Residue by residue: a nanobody against an HD-GYP domain-containing protein

The target is an HD-GYP domain-containing protein from Pseudomonadota, and the sequence shown may be one domain of it. HD-GYP domains are best known as enzymes that break down the bacterial signal cyclic di-GMP. The binder is a nanobody. Each chain is numbered sequentially from its first residue, so antibody numbering schemes do not apply.

Target sequence: MDGSGYPRRLGEQDLGIAERVMAIADIFEALTAADRPYKAPKTLSESVKILVGMARDGHIDGQLLELFLSSGVYRQYAERFLRAAQIDEVDVAYWLRQMRCPA

Starting binder sequence: EVQLVESGGGLVQPGGSLRLSCAASGVTDDINTMGWFRQAPGKGREFVATHLSGRYKDRTNYADSVKGRFTISRDNAGNSVYLQMNSLRAEDTAVYYCLFIQIGPDSIHDLSLYWGQGTQVTVSS

Folding the sequences together gives this model.
């Protein structure tokens, strides 16, 4: 299909990578959102820890979370949308190892 | 639309060095990520190194298997990324892919992800 508002199906696996990364980004946005009453937003490091836990539990795609972290997409999001007070240090290599660690 | 041109691959003996280059054209935002993944025959694509050109500071990340041997760097304009590969080993043999990722300034849903066509690195005695 043509893309006049409808998703294209040709080469769906190629387009699906970006969509699956975006699903992880949606969860990340929900964790860090500052606009919710009565709930403090998560810092960057707290959000990464939660995502890694979800990947270890099989709730999200670990390979795509690895891309999300190693590529710096999580950091690009943080720098555009998070308050400076939410942006703390994240040791990406440590968290990638934690995702691969047996239970 | 971003286009990526990779160069610098080749055949090298164990312990040798290579320097990979990737030039991006069509870049429209100064917050973006460039980097390198690699794929050995019969294996999945593996993270190697990334460089984030960020608002607050630039950041680099490395796979544990290459730390201390590989160095990622970026030119002053931020549109080219380099991977200096030292102390190369047979297990570094792979196709190396340049990566460009950018989230647009207005929405988290404006993600752009581009891969290069790859450059072969072969480490063989």
């Amino acid at each position: 299909m043509d893309g006049s508002g409808y998703p294209r199906r040709l080469g769906e696996q190629d387009l699906g990578i970006a969509e699956r990364v975006m699903a992880i980004a949606d969860i990340f946005e929900a964790l860090t959102a500052a606009d919710r009453p009565y709930k403090a937003p998560k810092t960057l490091s707290e959000s990464v820890k939660i995502l890694v836990g979800m990947a270890r539990d099989g709730h999200i795609d670990g390979q795509l979370l690895e891309l999300f972290l190693s590529s710096g997409v999580y950091r690009q999001y943080a720098e555009r949308f998070l308050r400076a007070a939410q942006i703390d240090e994240v040791d990406v290599a440590y968290w990638l190892r934690q995702m691969r660690c047996p239970a | 639309e971003v286009q990526l041109v990779e160069s610098g691959g080749g055949l090298v003996q164990p312990g040798g060095s290579l320097r990979l280059s990737c030039a991006a054209s069509g870049v429209t935002d100064d917050i973006n990520t460039m980097g390198w993944f690699r794929q050995a025959p019969g294996k999945g694509r593996e993270f190697v190194a990334t460089h984030l050109s960020g608002r607050y500071k630039d950041r680099t990340n490395y796979a544990d298997s290459v730390k201390g041997r590989f160095t990622i760097s970026r030119d002053n304009a931020g549109n080219s990324v380099y991977l200096q590969m030292n102390s190369l080993r047979a297990e570094d043999t792979a196709v190396y892919y340049c990566l460009f990722i950018q989230i647009g300034p207005d929405s988290i849903h404006d993600l752009s992800l581009y891969w290069g066509q790859g450059t072969q690195v072969t480490v063989s005695s």

The site is mostly helical. One part is apolar, with A18, V21, M22, L67 and V73. Beside it lies a more polar stretch, S70 to Q76, followed by Y77, E79, R80 and F81. Acidic residues D26, E29 and E89 lie around it, and a loop from L10 to D14 completes it. In the starting binder, CDR1 places D29 in a salt bridge with the target's R80, CDR2 lies along S70 to E79, and CDR3 covers much of the apolar part.

Structures and binding effects alike are a prediction model's output, presumably reasonable guesses, and none of them is measured. Each step below applies its replacements to the current lead, which at first is the starting binder.

1. It is T50Q/I101Y that is being evaluated, and the resulting binder is predicted to be a much looser binder of the target than the current lead. In the lead, T50 in CDR2 hydrogen-bonds to the backbone of the target's S70 and rests against S70 and S71. I101 in CDR3 lies against S71 and V73, while its backbone hydrogen-bonds to Q76. The model finds no docked arrangement of the variant that it trusts, so the new contacts are unknown. Tyrosine is much bulkier than isoleucine and may not fit here, but the step cannot separate the two replacements. The starting binder remains the lead.

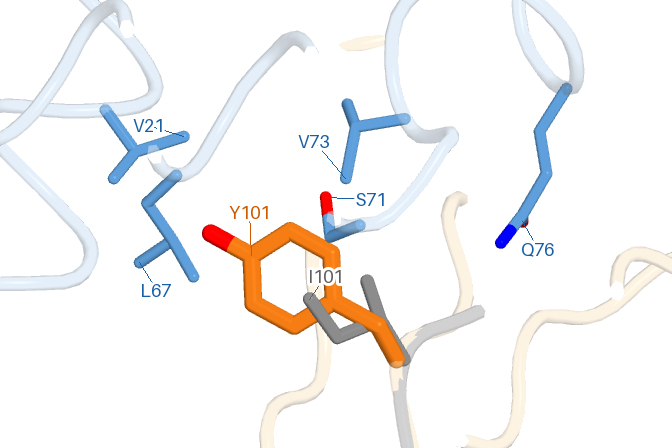
Close-up of I101Y, laid onto the earlier design's pose, with the old side chain gray, the new one orange and target residues V21, L67, S71, V73 and Q76 blue. These views use one predicted model apiece and draw its polar contacts as dashes; only those that persist from model to model count as bonds in the text.

2. Applied to the current lead, T33V/G54F is predicted to disfavor binding strongly. T33 in CDR1 touches S71 on the target, with a hydrogen bond to its backbone, and also hydrogen-bonds to Q76. G54 in CDR2 only grazes E79. Again the variant's placement is too uncertain to read contacts from. Valine is close to threonine in size but has no hydroxyl, so lost hydrogen bonding is a plausible cause, though the large phenylalanine at 54 could also contribute. Neither replacement is kept.

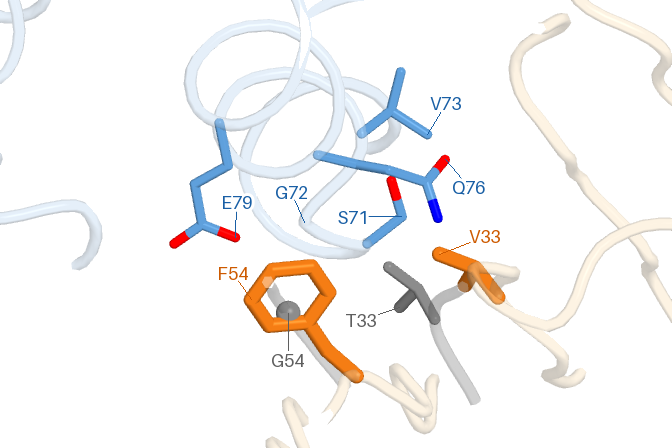
Close-up of T33V and G54F, with target residues S71, G72, V73, Q76 and E79.

3. Against the target, the N32W/R55Y/I103F variant is predicted to perform worse than the current lead. N32 in CDR1 makes only slight contact with the target's Q76. R55 in CDR2 holds E79 through hydrogen bonds from both its backbone and its side chain. I103 in CDR3 sits against V73 and Y77, and its backbone hydrogen-bonds to Q76 and R80. No reliable pose emerges for the variant, so what the three aromatic side chains do is unknown. Crowding by the added bulk is one possible reason. The lead is unchanged.

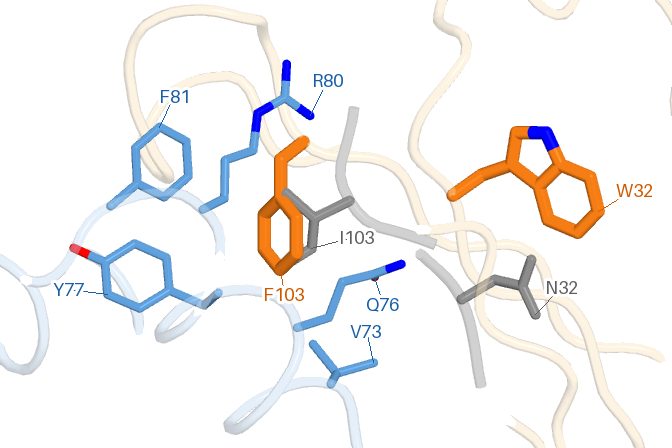
Close-up of I103F and N32W, with target residues V73, Q76, Y77, R80 and F81.

4. When you put T33A/Q102E into the binder, predicted affinity for the target falls sharply. T33 has the same role as before, bonded to S71 and Q76, while Q102 in CDR3 lies at the edge of Q76 and R80. The model is once more unsure where the variant docks. Alanine, like valine, lacks the hydroxyl that threonine offers, which may explain the drop, but Q102E changes at the same time and its share is unknown. The starting binder stays in the lead.

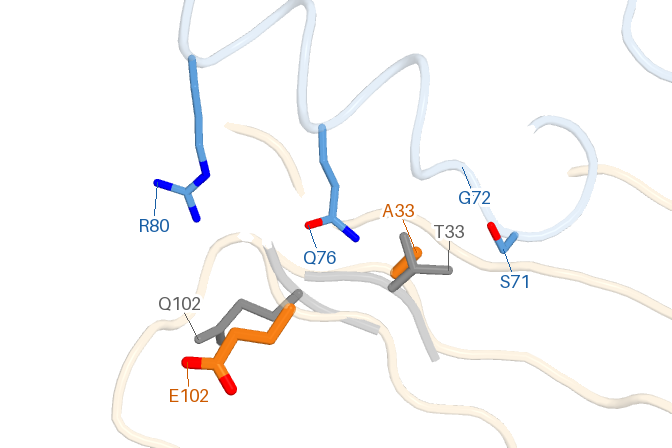
Close-up of T33A and Q102E, laid onto the earlier design's pose, with target residues S71, G72, Q76 and R80.

5. In the event of R59Y/L113W, affinity for the target will probably increase. R59 in CDR2 forms a salt bridge with the target's E89 but also lies against R75, which carries the same charge. Y59 gives up the salt bridge and keeps R75. L113, late in CDR3, hardly meets L67, whereas W113 covers I17, L67 and S71. I31 gains contact with E79, while T33, T50 and I103 each lose some packing. The large, apolar tryptophan probably suits this part of the target, though the step does not isolate it. Both replacements are carried forward in a new lead.

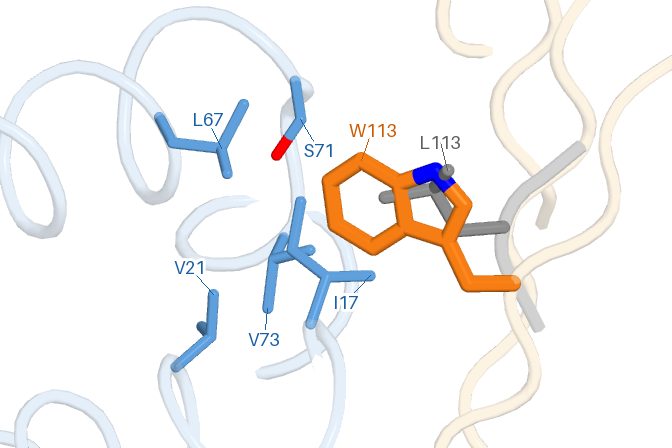
Close-up of L113W, with target residues I17, V21, L67, S71 and V73.

6. It is Y56H/G104Q that is being evaluated, and the resulting binder is predicted to be about as tight a binder of the target as the current lead. Y56 in CDR2 rests against the target's E79 and I87, and the smaller H56 only brushes E79. At position 104 in CDR3, glycine and glutamine alike lie at the margin of R80 and F81. Elsewhere I108 reaches F81, and L111 and W113 reach V21. These gains may offset what Y56 gives up. The lead does not change.

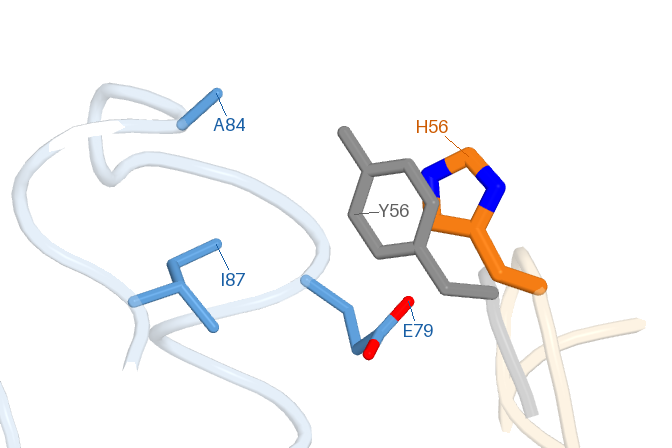
Close-up of Y56H, with target residues E79, A84 and I87.

7. Applied to the current lead, L52V/G54Y/L111M is predicted to be roughly binding-neutral. In CDR2, L52 touches the target's R75 and Q76, while V52 keeps R75 and exchanges Q76 for G72. Y54 settles against E79, where glycine had little to offer. In CDR3, M111 stays on A18 and M22 and adds V73. Against this, the backbones of I31 and R55 lose hydrogen bonds to R80 and E79, and Y56 leaves E79. Gains and losses plausibly cancel. None of the three is carried forward.

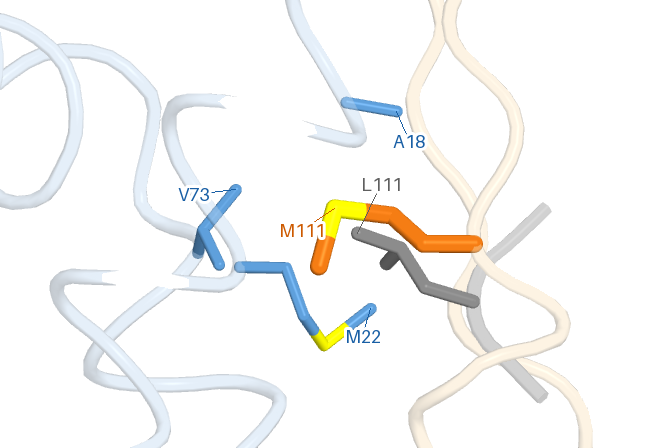
Close-up of L111M, with target residues A18, M22 and V73.

8. Against the target, the D29G/Y59S variant is predicted to perform about on par with the current lead. D29 in CDR1 has a salt bridge with the target's R80, and G29 has no lasting contact at all. Y59 lies against R75, and S59 likewise loses its hold. The backbone hydrogen bond from I31 to R80 disappears too. On contacts alone a drop would be expected, so they do not explain this result. The lead keeps D29 and Y59.

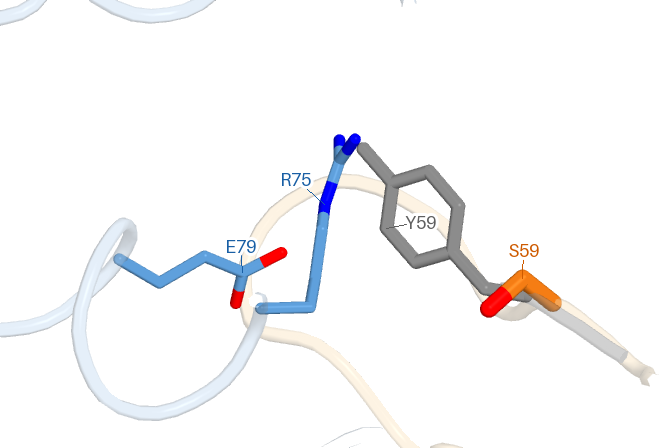
Close-up of Y59S, with target residues R75 and E79.

9. When you put I101T/I103L into the binder, predicted affinity for the target rises. T101 no longer touches the target's S71 and V73 but keeps its backbone hydrogen bond to Q76. L103 keeps its backbone bonds to Q76 and R80, stays against Q76 and Y77, and newly reaches M22 and F81. Around them, T33 and L99 gain contact with S71, and I108 with E29. The apolar leucine probably suits M22 and F81, although the share of each replacement is unresolved. T101 and L103 join Y59 and W113 in a new lead.

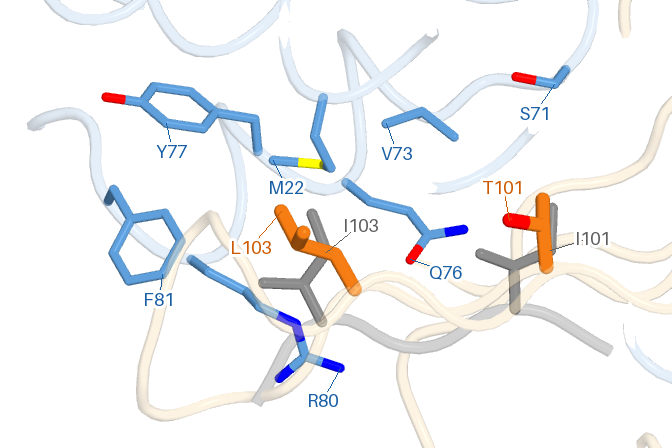
Close-up of I103L and I101T, with target residues M22, S71, V73, Q76, Y77, R80 and F81.

10. In the event of Y56K/L111I/W113I, affinity for the target will probably decrease. K56 makes the same slight contact with the target's E79 as Y56. L111 spans A18, V21, M22 and V73, but I111 keeps only V73. W113 covers I17, L67 and S71, while I113 just skims V21 and L67. The pose shifts, and new hydrogen bonds from T101 to S71 and Q76 do not prevent the predicted loss. Isoleucine is much smaller than tryptophan, so reduced apolar cover is a likely reason. The lead stands.

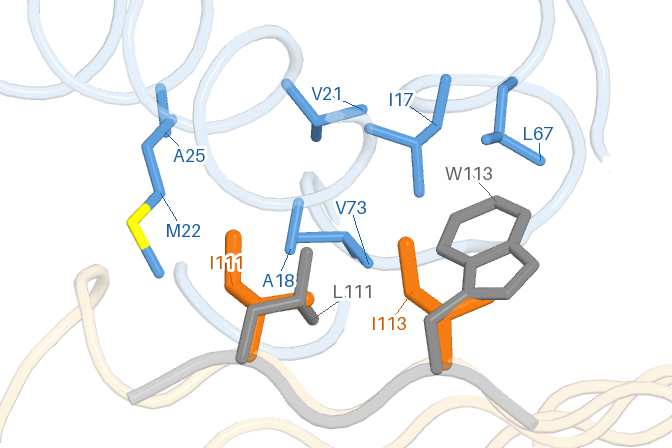
Close-up of W113I and L111I, with target residues I17, A18, V21, M22, A25, L67 and V73.

11. It is Q102Y/L103D that is being evaluated, and the resulting binder is predicted to be a looser binder of the target than the current lead. Y102 stays as marginal to the target's Q76 and R80 as Q102 is. D103 keeps the backbone hydrogen bonds to Q76 and R80, but its side chain touches only Q76, where L103 also covers M22, Y77 and F81. L111 leaves M22 as well. A charged aspartate is probably a poor match for apolar neighbors such as M22 and F81. Both replacements are dropped.

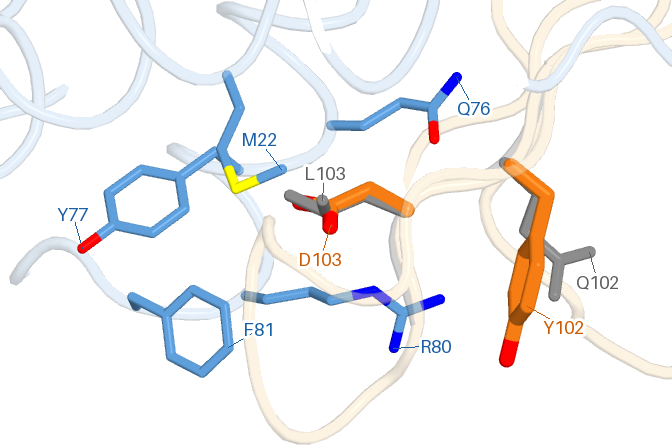
Close-up of L103D and Q102Y, with target residues M22, Q76, Y77, R80 and F81.

12. Applied to the current lead, L52I/I108S/H109R is predicted to favor binding. I52 keeps the target's R75 and exchanges Q76 for G72. In CDR3, I108 gives up M22, E29, Y77 and F81, and S108 has no lasting contact in their place. H109 hardly meets M22 and D26, but R109 forms salt bridges with D26 and E29 and also lies against F81. T101 gains hydrogen bonds to S71 and Q76, and Y114 reaches E12. Arginine's positive charge beside two acids is the likeliest help, though nothing here tests it alone. All three enter a new lead.

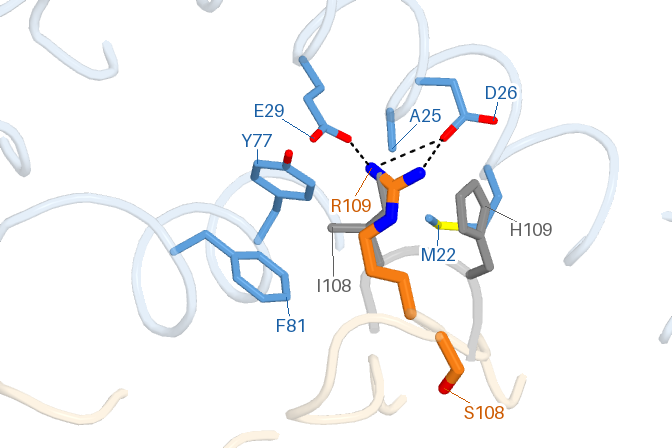
Close-up of H109R and I108S, with target residues M22, A25, D26, E29, Y77 and F81.

13. Against the target, the L99K/G104A/S112D variant is predicted to perform far worse than the current lead. L99, early in CDR3, rests against the target's S71. K99 instead forms a salt bridge with D57, outside the original site, in a different pose. A104 and D112 have no lasting contact, and the residues they replace have only slight ones. The lysine's charge may help draw the binder toward D57, but the other two replacements could contribute to the drop. The lead is unchanged.

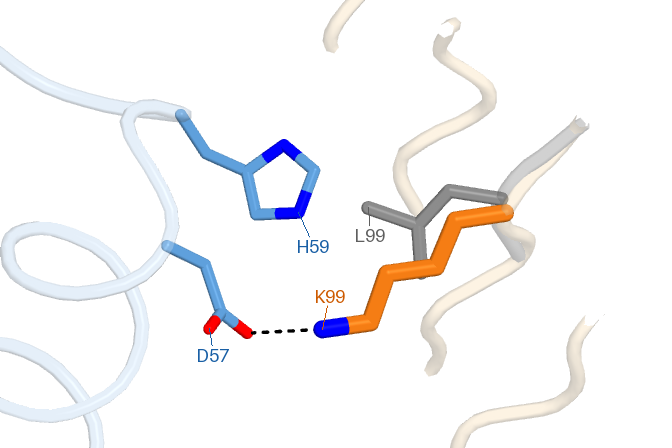
Close-up of L99K, with the old binder laid onto the new pose and target residues D57 and H59.

14. When you put I52E/Y59R/L103V into the binder, predicted affinity for the target roughly holds. E52 touches G72, Y74 and R75 on the target, with a hydrogen bond to Y74 and a salt bridge to R75. R59 regains the salt bridge with E89, again beside like-charged R75, but loses the hydrogen bond Y59 has with E79. V103 keeps its backbone bonds yet leaves M22 and Y77. T33 loses its bond to the S71 backbone, and R109 its contact with F81. New polar contacts may make up for lost packing. None of these replacements is kept.

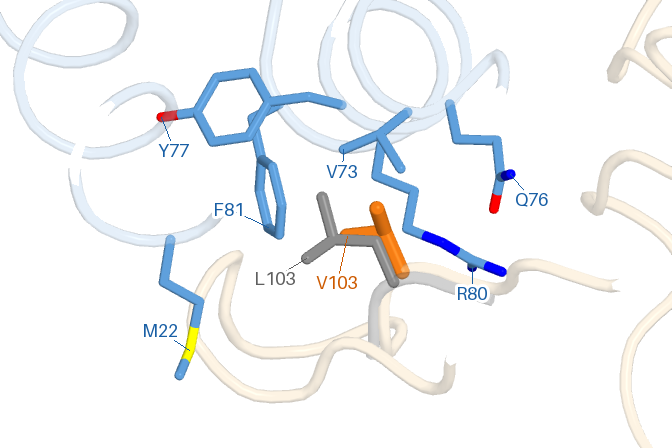
Close-up of L103V, with target residues M22, V73, Q76, Y77, R80 and F81.

15. In the event of Y59R/T101S/W113L, affinity for the target will probably decrease. R59 bonds with the target's E89 and the backbone of V90, losing E79. S101 keeps every hydrogen bond T101 makes with S71 and Q76. W113 lies against I17, V21, L67 and S71, and pairs with D14 backbone to backbone. L113 retains only that pairing. F37 also leaves L67, and R109 leaves F81. Leucine is smaller than tryptophan, so lost cover is again a plausible reason. The lead keeps Y59, T101 and W113.

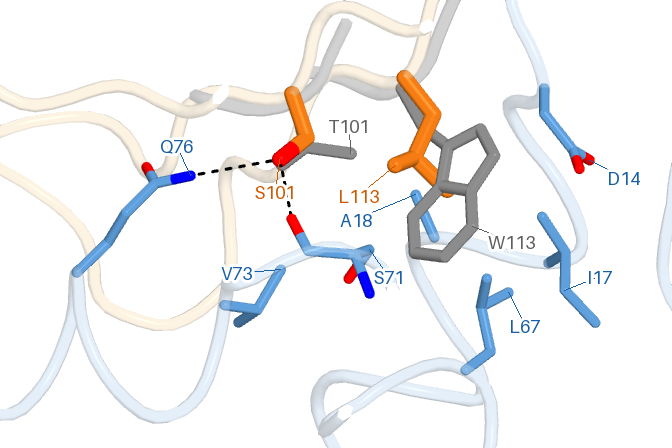
Close-up of W113L and T101S, with target residues D14, I17, A18, L67, S71, V73 and Q76.

16. It is I52M/L99F/L111I that is being evaluated, and the resulting binder is predicted to be a much looser binder of the target than the current lead. M52 stays on the target's R75 and adds Q76 and E79 but leaves G72. F99 still rests against S71, as L99 does. I111 keeps V73 and loses A18, V21 and M22. T101 also loses its side-chain hydrogen bonds to S71 and Q76, and L103 its contact with M22. The thinner apolar contact around 111 may matter most, but the step does not prove it. The lead stays.

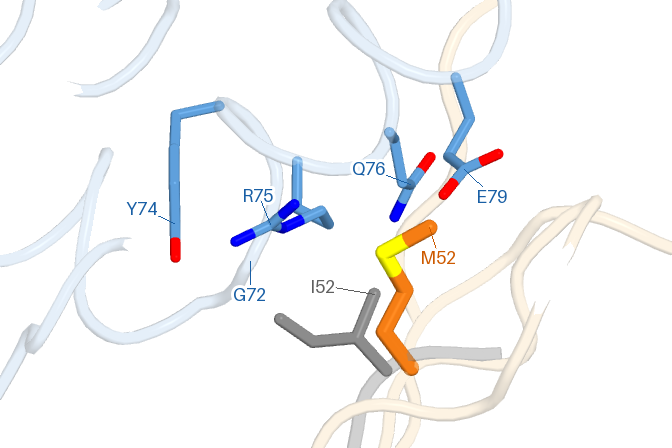
Close-up of I52M, with target residues G72, Y74, R75, Q76 and E79.

17. Applied to the current lead, N32E/P105M/W113N is predicted to disfavor binding strongly. E32 lies as lightly on the target's Q76 as N32 does. P105 rests against R80, and M105 only skims it. N113 loses everything W113 has, both the backbone pairing with D14 and the cover over I17, V21, L67 and S71. In CDR1, the D29 salt bridge and the I31 backbone bond to R80 also go. Asparagine is small and polar, probably a poor substitute for tryptophan on this apolar ground. The replacements are rejected.

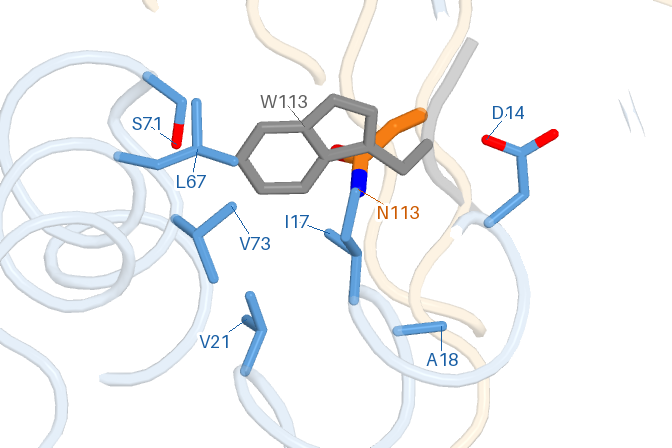
Close-up of W113N, with target residues D14, I17, A18, V21, L67, S71 and V73.

The best design is therefore the lead from step 12. It differs from the starting binder by L52I/R59Y/I101T/I103L/I108S/H109R/L113W and is predicted to bind far better than that starting point.

Final binder sequence: EVQLVESGGGLVQPGGSLRLSCAASGVTDDINTMGWFRQAPGKGREFVATHISGRYKDYTNYADSVKGRFTISRDNAGNSVYLQMNSLRAEDTAVYYCLFTQLGPDSSRDLSWYWGQGTQVTVSS

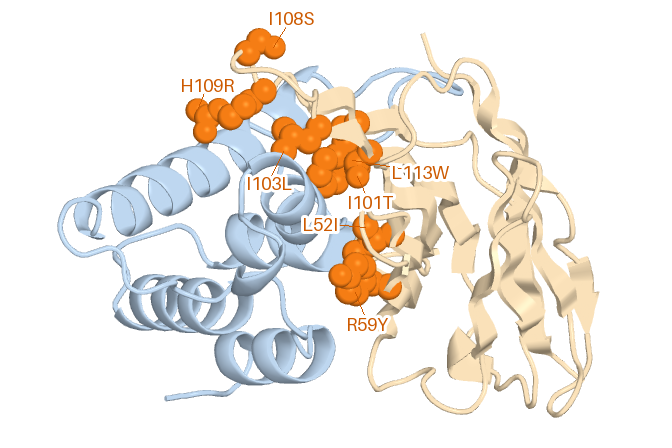
The whole final complex, with the target pale blue, the binder pale orange and the side chains that differ from the start shown as orange spheres.

What does this target want from a binder? The predictions favor a broad apolar side chain over I17, V21, L67 and S71. Tryptophan at 113 fills that role, and each step that replaces it with isoleucine, leucine or asparagine is predicted to lose affinity, always in company with other changes. Next to it, at 111, leucine or methionine seems to serve, while isoleucine appears only in losing combinations and keeps less of the apolar contact.

Position 103 favors an aliphatic side chain near M22 and Y77. Leucine does well and valine is tolerated in combination, whereas aspartate, and perhaps phenylalanine, are better avoided. At 101 a small hydroxyl residue appears to suit S71 and Q76, and tyrosine looks risky. Threonine at 33 also deserves keeping, since both replacements without a hydroxyl come with large predicted losses, though each has a partner. Leucine at 99 is best left alone, as lysine and phenylalanine both appear in steps that fall far behind.

Charge is most useful near the target's acids. Arginine at 109, facing D26 and E29, is the clearest case, although it arrives with two other replacements. Other positions are more forgiving: 52 accepts valine, isoleucine or even glutamate, with methionine doubtful, and 59 accepts several side chains without a clear preference. The salt bridge from D29 to R80 also seems dispensable in the one step that removes it directly. A contact that looks important in a model, then, is not always one the prediction depends on.